The starting design is a 66-residue helical minibinder set against the strands and adjoining loops of its target, a DUF6968 domain-containing protein from Sorangium cellulosum.

Target sequence: MENVWAERKLTFIPHGSDERFFLFVWLGRPYTEPGKVWRVDLEIQQGTDEPLRTHASGDDSMQALQTALAAIPGLLSKWRDRGRLTWEGSDGTGFGD

Starting binder sequence: SPYTREEIVEMVREAVEELVRGYGYKPEDFTFFGFRDWFEENVGDDYTDEQILAYFRVLLKVLKEL

Predicted starting complex, target first:
């Protein structure tokens, strides 16, 4: 991700574990190439693991951002299925989940 | 920036160790945005966020070791 615009740090607590991991959610600056749709890159990194990398697309930069933000809860389901996610000490992620 | 990769890795290690041991920083106090500010001030402002993220991952490994 060349331009990190937004960051949220979550805590992941696996089911049946006392161990805690930080989960970084990064969202990039909307970008496009001539004749192409707008894109927003997304990265999700647990601790020191290899990050999950993906993107969202839209007809303009606003739509790409809206699509990216709307995609984050679904991307987090792989963690939510395996444990608890908290944000600043409270249950939930603040991404409309 | 006049620093080699190895020199930057050592600068990152030393800064993290001092923040944790000297200033009482906890792992929860570290963010990419805070690290990027430090990096641009202390290492150089001619790096991309992709390059700075790679060094942030070094910081995360140092935190796990401490």
């Amino acid at each position: 991700m060349e331009n990190v615009w937004a960051e949220r740090k979550l805590t992941f607590i696996p089911h049946g574990s006392d161990e805690r991991f930080f989960l970084f959610v990064w969202l990039g600056r909307p970008y496009t190439e001539p004749g192409k749709v707008w894109r927003v890159d997304l990265e999700i990194q647990q601790g020191t693991d290899e990050p999950l990398r993906t993107h969202a697309s839209g007809d303009d930069s606003m739509q790409a951002l809206q699509t990216a933000l709307a995609a984050i809860p679904g991307l987090l389901s792989k963690w939510r299925d395996r444990g608890r996610l908290t944000w600043e000490g409270s249950d939930g992620t603040g991404f409309g989940d | 920036s006049p620093y080699t990769r190895e020199e930057i890795v050592e600068m990152v290690r030393e800064a993290v160790e001092e923040l944790v041991r000297g200033y009482g920083y906890k792992p929860e106090d570290f963010t990419f945005f805070g690290f990027r500010d430090w990096f641009e001030e202390n290492v150089g402002d001619d790096y991309t966020d992709e390059q700075i993220l790679a060094y942030f991952r070094v910081l995360l490994k140092v935190l796990k070791e401490l």

A binder loop carrying Pro27, Glu28 and Phe30 meets target Lys9 and Phe22. From helix 2, Phe32 and Phe33 cover the target segment from Val4 to Glu7, while helix 3 runs from the target's N-terminus across Trp26 and Phe24 to Thr48. All structures and binding outcomes described here come from computation, not measurement. Each mutant is built on and compared with the best design so far, called the template.

The first mutant, Leu19→Ala, shortens a helix 1 residue that has no lasting contact with the target. Computed binding is essentially unchanged. Ala19 makes no steady contact either, which suggests that the position lies too far from the interface for this loss of bulk to matter.

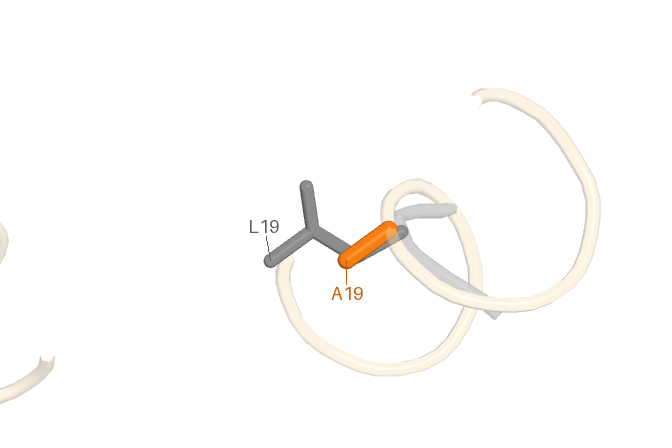
Close-up of Leu19→Ala, with the old side chain gray and the new one orange; target residues, blue in close-ups, are too distant to appear here. These views use one predicted model apiece and draw its polar contacts as dashes; the text goes by what most predictions agree on, which may be fewer bonds.

Arg57→Thr replaces a helix 3 residue that forms a salt bridge with target Glu43, hydrogen-bonds to and rests against Gln45, and sits near the target's positive Arg53. The mutant is expected to bind about as well as the template. Thr57 only grazes target Gln45 and Thr48, so relief of charge repulsion may offset the lost polar bonds.

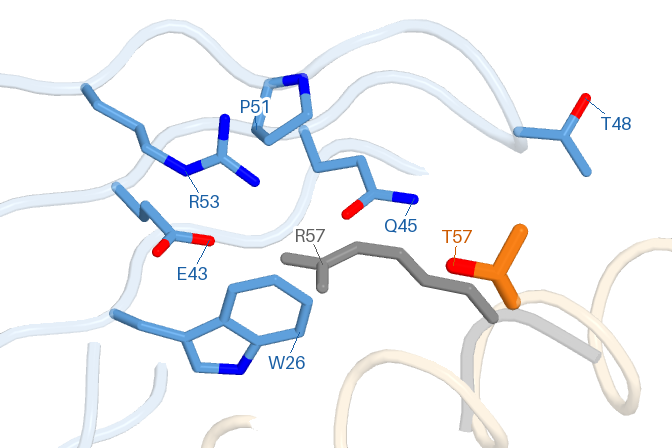
Arg57→Thr among target Trp26, Glu43, Gln45, Thr48, Pro51 and Arg53.

In the binder loop, Pro27→Met alters a residue lying against target Phe22. The edit is predicted to be neutral. Met27 meets the same ring, and its longer, more flexible side chain finds no new partner.

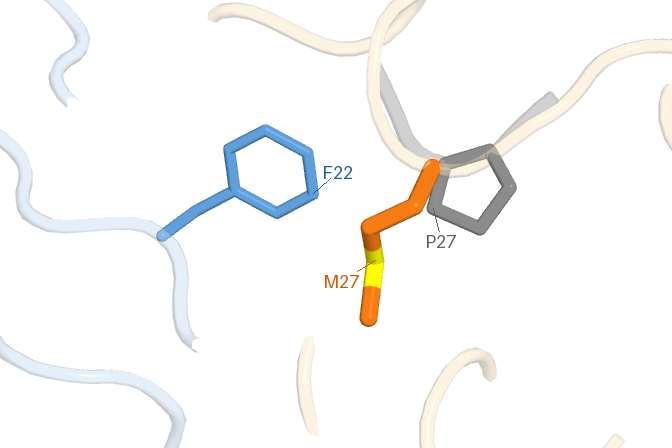
Pro27→Met beside target Phe22.

Lys64→Glu reverses a charge near the end of helix 3, where the lysine just brushes target Thr48. Computed binding holds level. Glu64 settles against Thr48 and hydrogen-bonds to it, but a bond at the rim probably gains little over bonding to water.

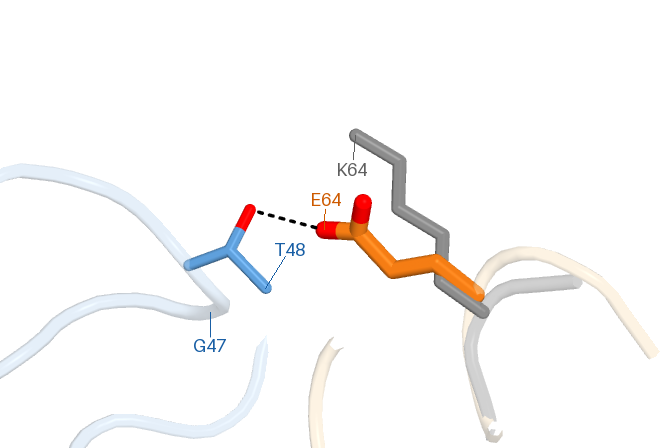
Lys64→Glu with target Gly47 and Thr48.

Leu53→Pro changes a helix 3 residue that nestles against target Val4 and Trp26. The edit is predicted to destabilize the complex severely. The mutant cannot be placed reliably on the target, so its contacts are unknown. Proline lacks the backbone NH that helical hydrogen bonding needs, and it may distort helix 3.

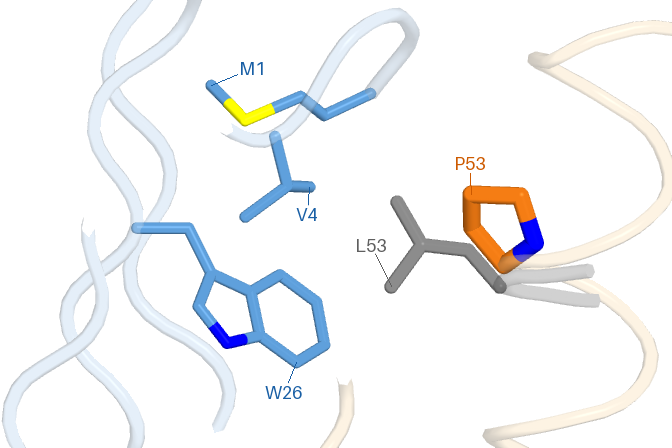
Leu53→Pro with target Met1, Val4 and Trp26.

Lys64→Tyr puts an aromatic ring in place of the lysine that skims target Thr48. The predicted stability of the complex hardly moves. Tyr64 lies against target Gly47 and Thr48, but as with glutamate, added contact at this edge appears to count for little.

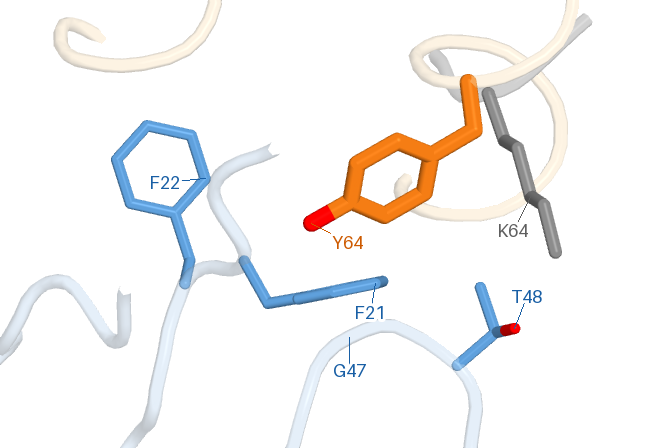
Lys64→Tyr near target Phe21, Phe22, Gly47 and Thr48.

In helix 2, Phe32→Asn replaces a residue that presses on target Val4 and Trp26 and makes a backbone hydrogen bond to Glu7. Computed binding goes down sharply, and no dependable bound arrangement emerges. A small polar amide probably cannot substitute for a ring covering this hydrophobic patch.

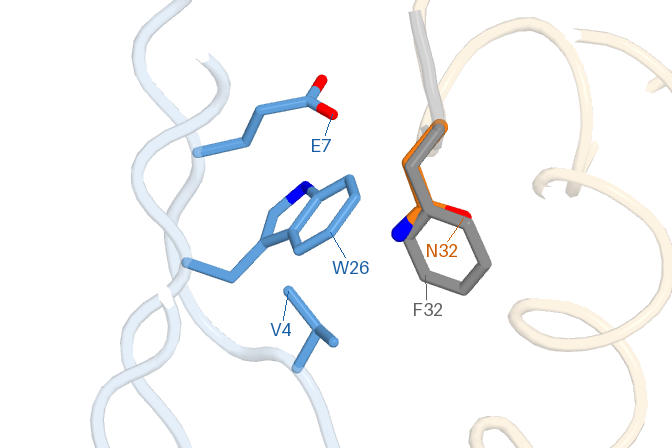
Phe32→Asn with target Val4, Glu7 and Trp26.

Lys61→Arg exchanges one positive side chain for another at a helix 3 position touching target Thr48. The mutant is expected to be neither a stronger nor a weaker binder. Arg61 keeps that contact, consistent with the similar charge and reach of the two residues.

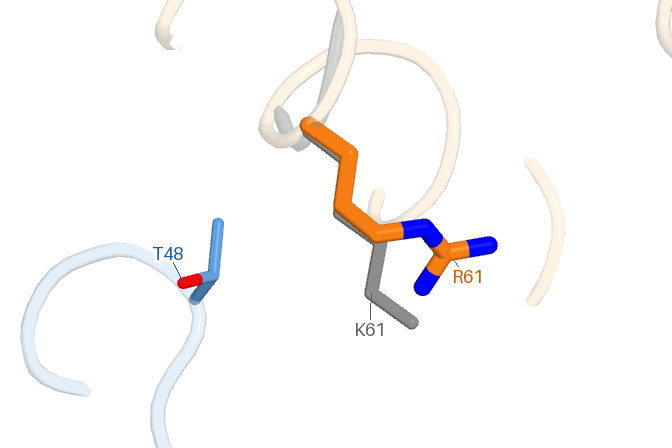
Lys61→Arg next to target Thr48.

Glu50→Phe acts early in helix 3, where the binder's main chain hydrogen-bonds to that of target Met1. Computed binding stays about the same. Phe50 preserves this bond, which needs no particular side chain, and adds contact with target Glu2, a charged residue that likely offers the ring little.

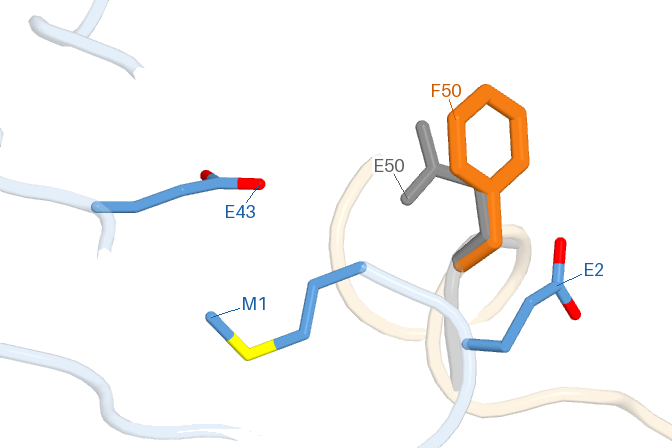
Glu50→Phe with target Met1, Glu2 and Glu43.

Leu53→Val places a smaller hydrophobic residue where leucine contacts target Val4 and Trp26. This mutant is expected to be a weaker binder. Val53 still touches Trp26 but no longer Val4. Its short reach, with nothing gained in return, is a plausible cause, as is the poor fit of β-branched residues in helices.

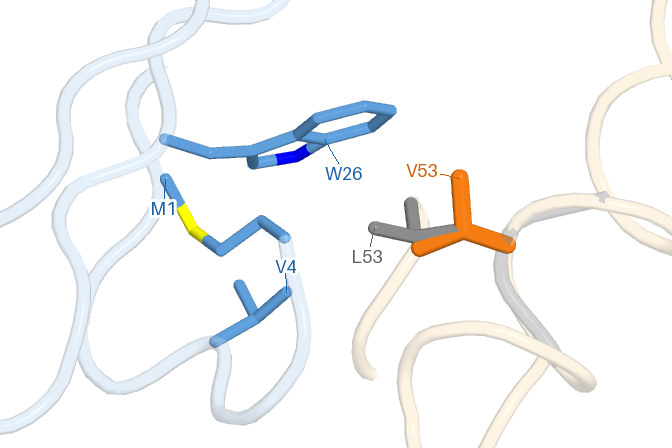
Leu53→Val alongside target Met1, Val4 and Trp26.

Leu53→Lys introduces a long, positive side chain at the same site against target Val4 and Trp26. The edit is predicted to stabilize the complex, and the mutant replaces the starting design as the template. Lys53 gives up Val4 but stays on Trp26 and forms a salt bridge with target Glu43. Its hydrocarbon stem probably does part of leucine's job while its amine reaches the acid. Elsewhere, binder Leu60 gains contact with target Thr48, while binder Arg57 loses its own bridge to Glu43, Asp49 its packing against target Asn3, and Glu50 its main-chain bond with target Met1.

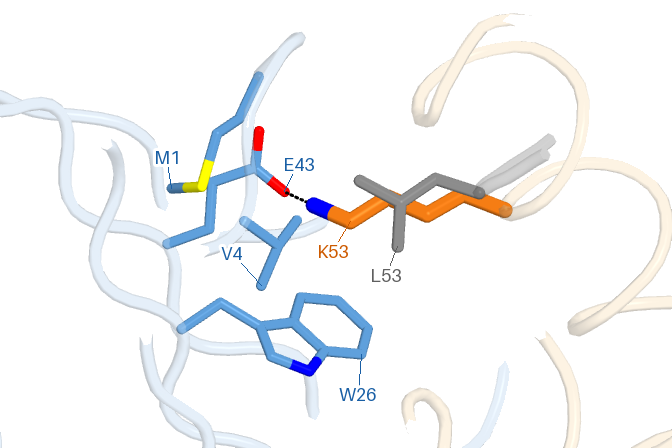
Leu53→Lys with target Met1, Val4, Trp26 and Glu43.

On the Lys53 template, Phe33→Leu alters a helix 2 residue that spans target Val4, Trp5, Ala6 and Glu7, with a backbone hydrogen bond to Glu7. Computed binding goes up, and the edit is carried forward. Leu33 retains these interactions except for Trp5. Binder Asp49 stops packing against Val4 and gains hydrogen bonds to target Glu2 and the Asn3 backbone, although it also comes near Glu2's negative charge. The smaller leucine may let the binder seat more comfortably along the target's N-terminal segment.

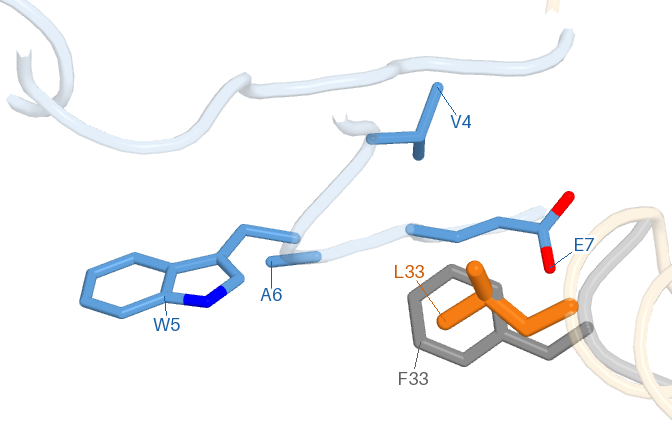
Phe33→Leu with target Val4, Trp5, Ala6 and Glu7.

With Leu33 and Lys53 in the template, Gln51→Glu adds a negative charge at a helix 3 position that has no consistent target partner. No appreciable change in binding is predicted. Glu51 also stays clear of the target. Binder Arg57 loses both its hydrogen bond to target Gln45 and its closeness to target Arg53, changes that may cancel.

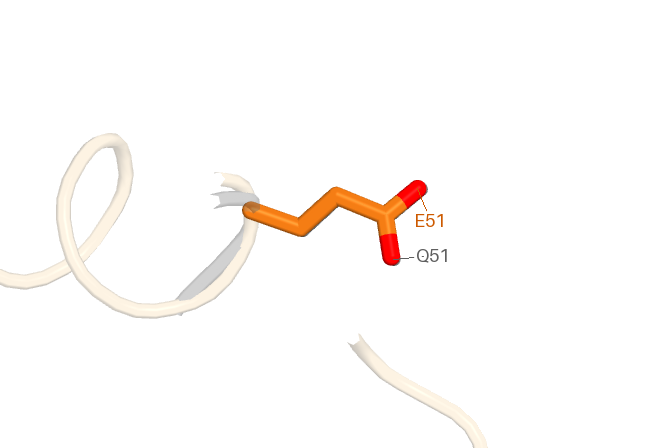
Gln51→Glu, with no target residue near enough to be drawn.

Lys53→Leu restores the original residue, now alongside Leu33, in place of the lysine that lies on target Trp26 and pairs with Glu43. Computed binding goes down. Leu53 touches Trp26 but cannot form the salt bridge. Binder Leu33 also loses target Ala6, and binder Glu50 loses a backbone hydrogen bond to target Glu2. Lysine is thus favored over leucine with either residue at position 33, supporting the inference that the charge pair matters.

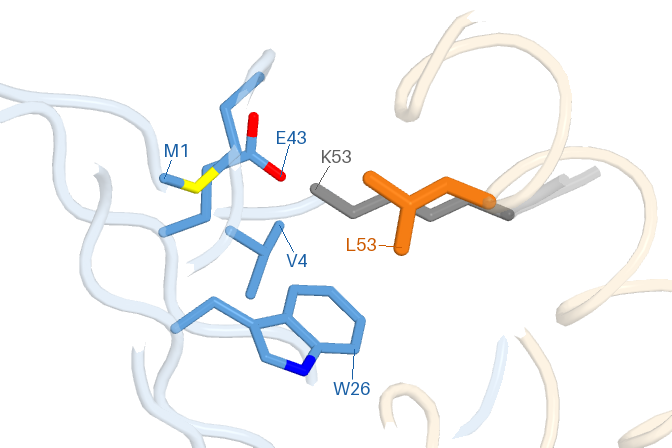
Lys53→Leu with target Met1, Val4, Trp26 and Glu43.

Glu28→Tyr changes a binder loop residue that leans on target Phe22 and makes a backbone hydrogen bond to Lys9. The complex is predicted to be about as stable as before. Tyr28 keeps the Lys9 bond but not the Phe22 contact, and binder Leu33 slips off target Ala6. Neither loss appears costly.

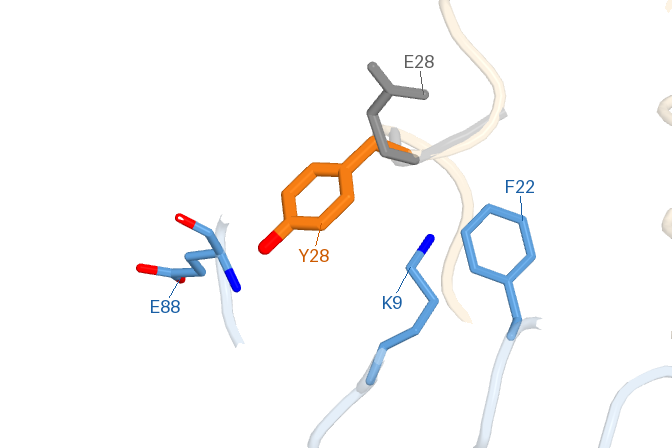
Glu28→Tyr with target Lys9, Phe22 and Glu88.

Glu28→Met substitutes a flexible, nonpolar side chain for the same glutamate, which contacts target Lys9 and Phe22. Computed binding is again level with the template. Met28 holds the backbone bond to Lys9 and leaves Phe22, while binder Leu33 loses target Ala6. Position 28 seems to contribute mainly through its main chain.

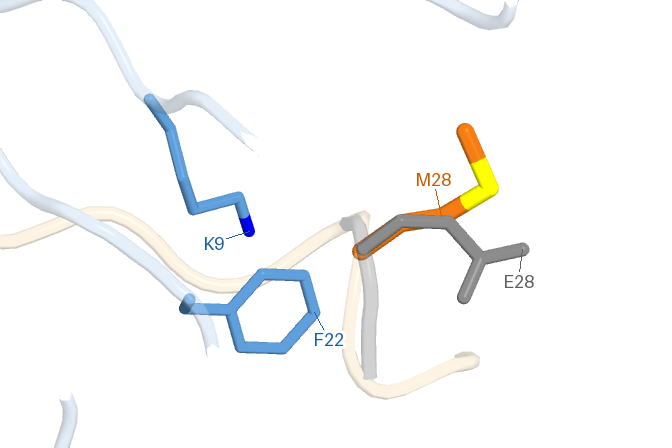
Glu28→Met with target Lys9 and Phe22.

The best design overall is Phe33→Leu/Leu53→Lys. It is expected to be a much stronger binder than the starting design, and its interface is modelled with confidence.

Final binder sequence: SPYTREEIVEMVREAVEELVRGYGYKPEDFTFLGFRDWFEENVGDDYTDEQIKAYFRVLLKVLKEL

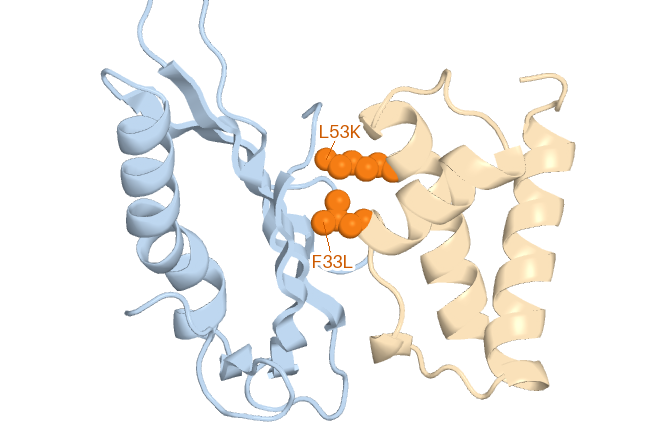
The whole final complex, with the target pale blue, the binder pale orange and the changed side chains, Leu33 and Lys53, as orange spheres.

The predictions favor a binder that covers the target's hydrophobic Val4, Phe24 and Trp26 and pairs a positive charge with nearby Glu43. The clearest preferences are at binder positions 32, 33 and 53: a large hydrophobic residue such as phenylalanine at 32, leucine over phenylalanine at 33, and lysine at 53, where it can both lie on the tryptophan and reach the acid. Binder Phe56 and Leu60 complete the hydrophobic cover, and Arg36 and Asp49 hydrogen-bond to the target's N-terminal backbone, though these positions are untested by edits. Backbone hydrogen bonds to target Glu7 and Lys9 support helix 2 and the loop before it.

Binder positions 19, 27, 28, 50, 51, 57, 61 and 64 tolerate the substitutions tried, with no predicted gain from extra contact at the rim. The predictions argue against a small polar residue such as asparagine at 32, against a short branched or purely hydrophobic side chain in place of lysine at 53, and strongly against proline at that point in helix 3.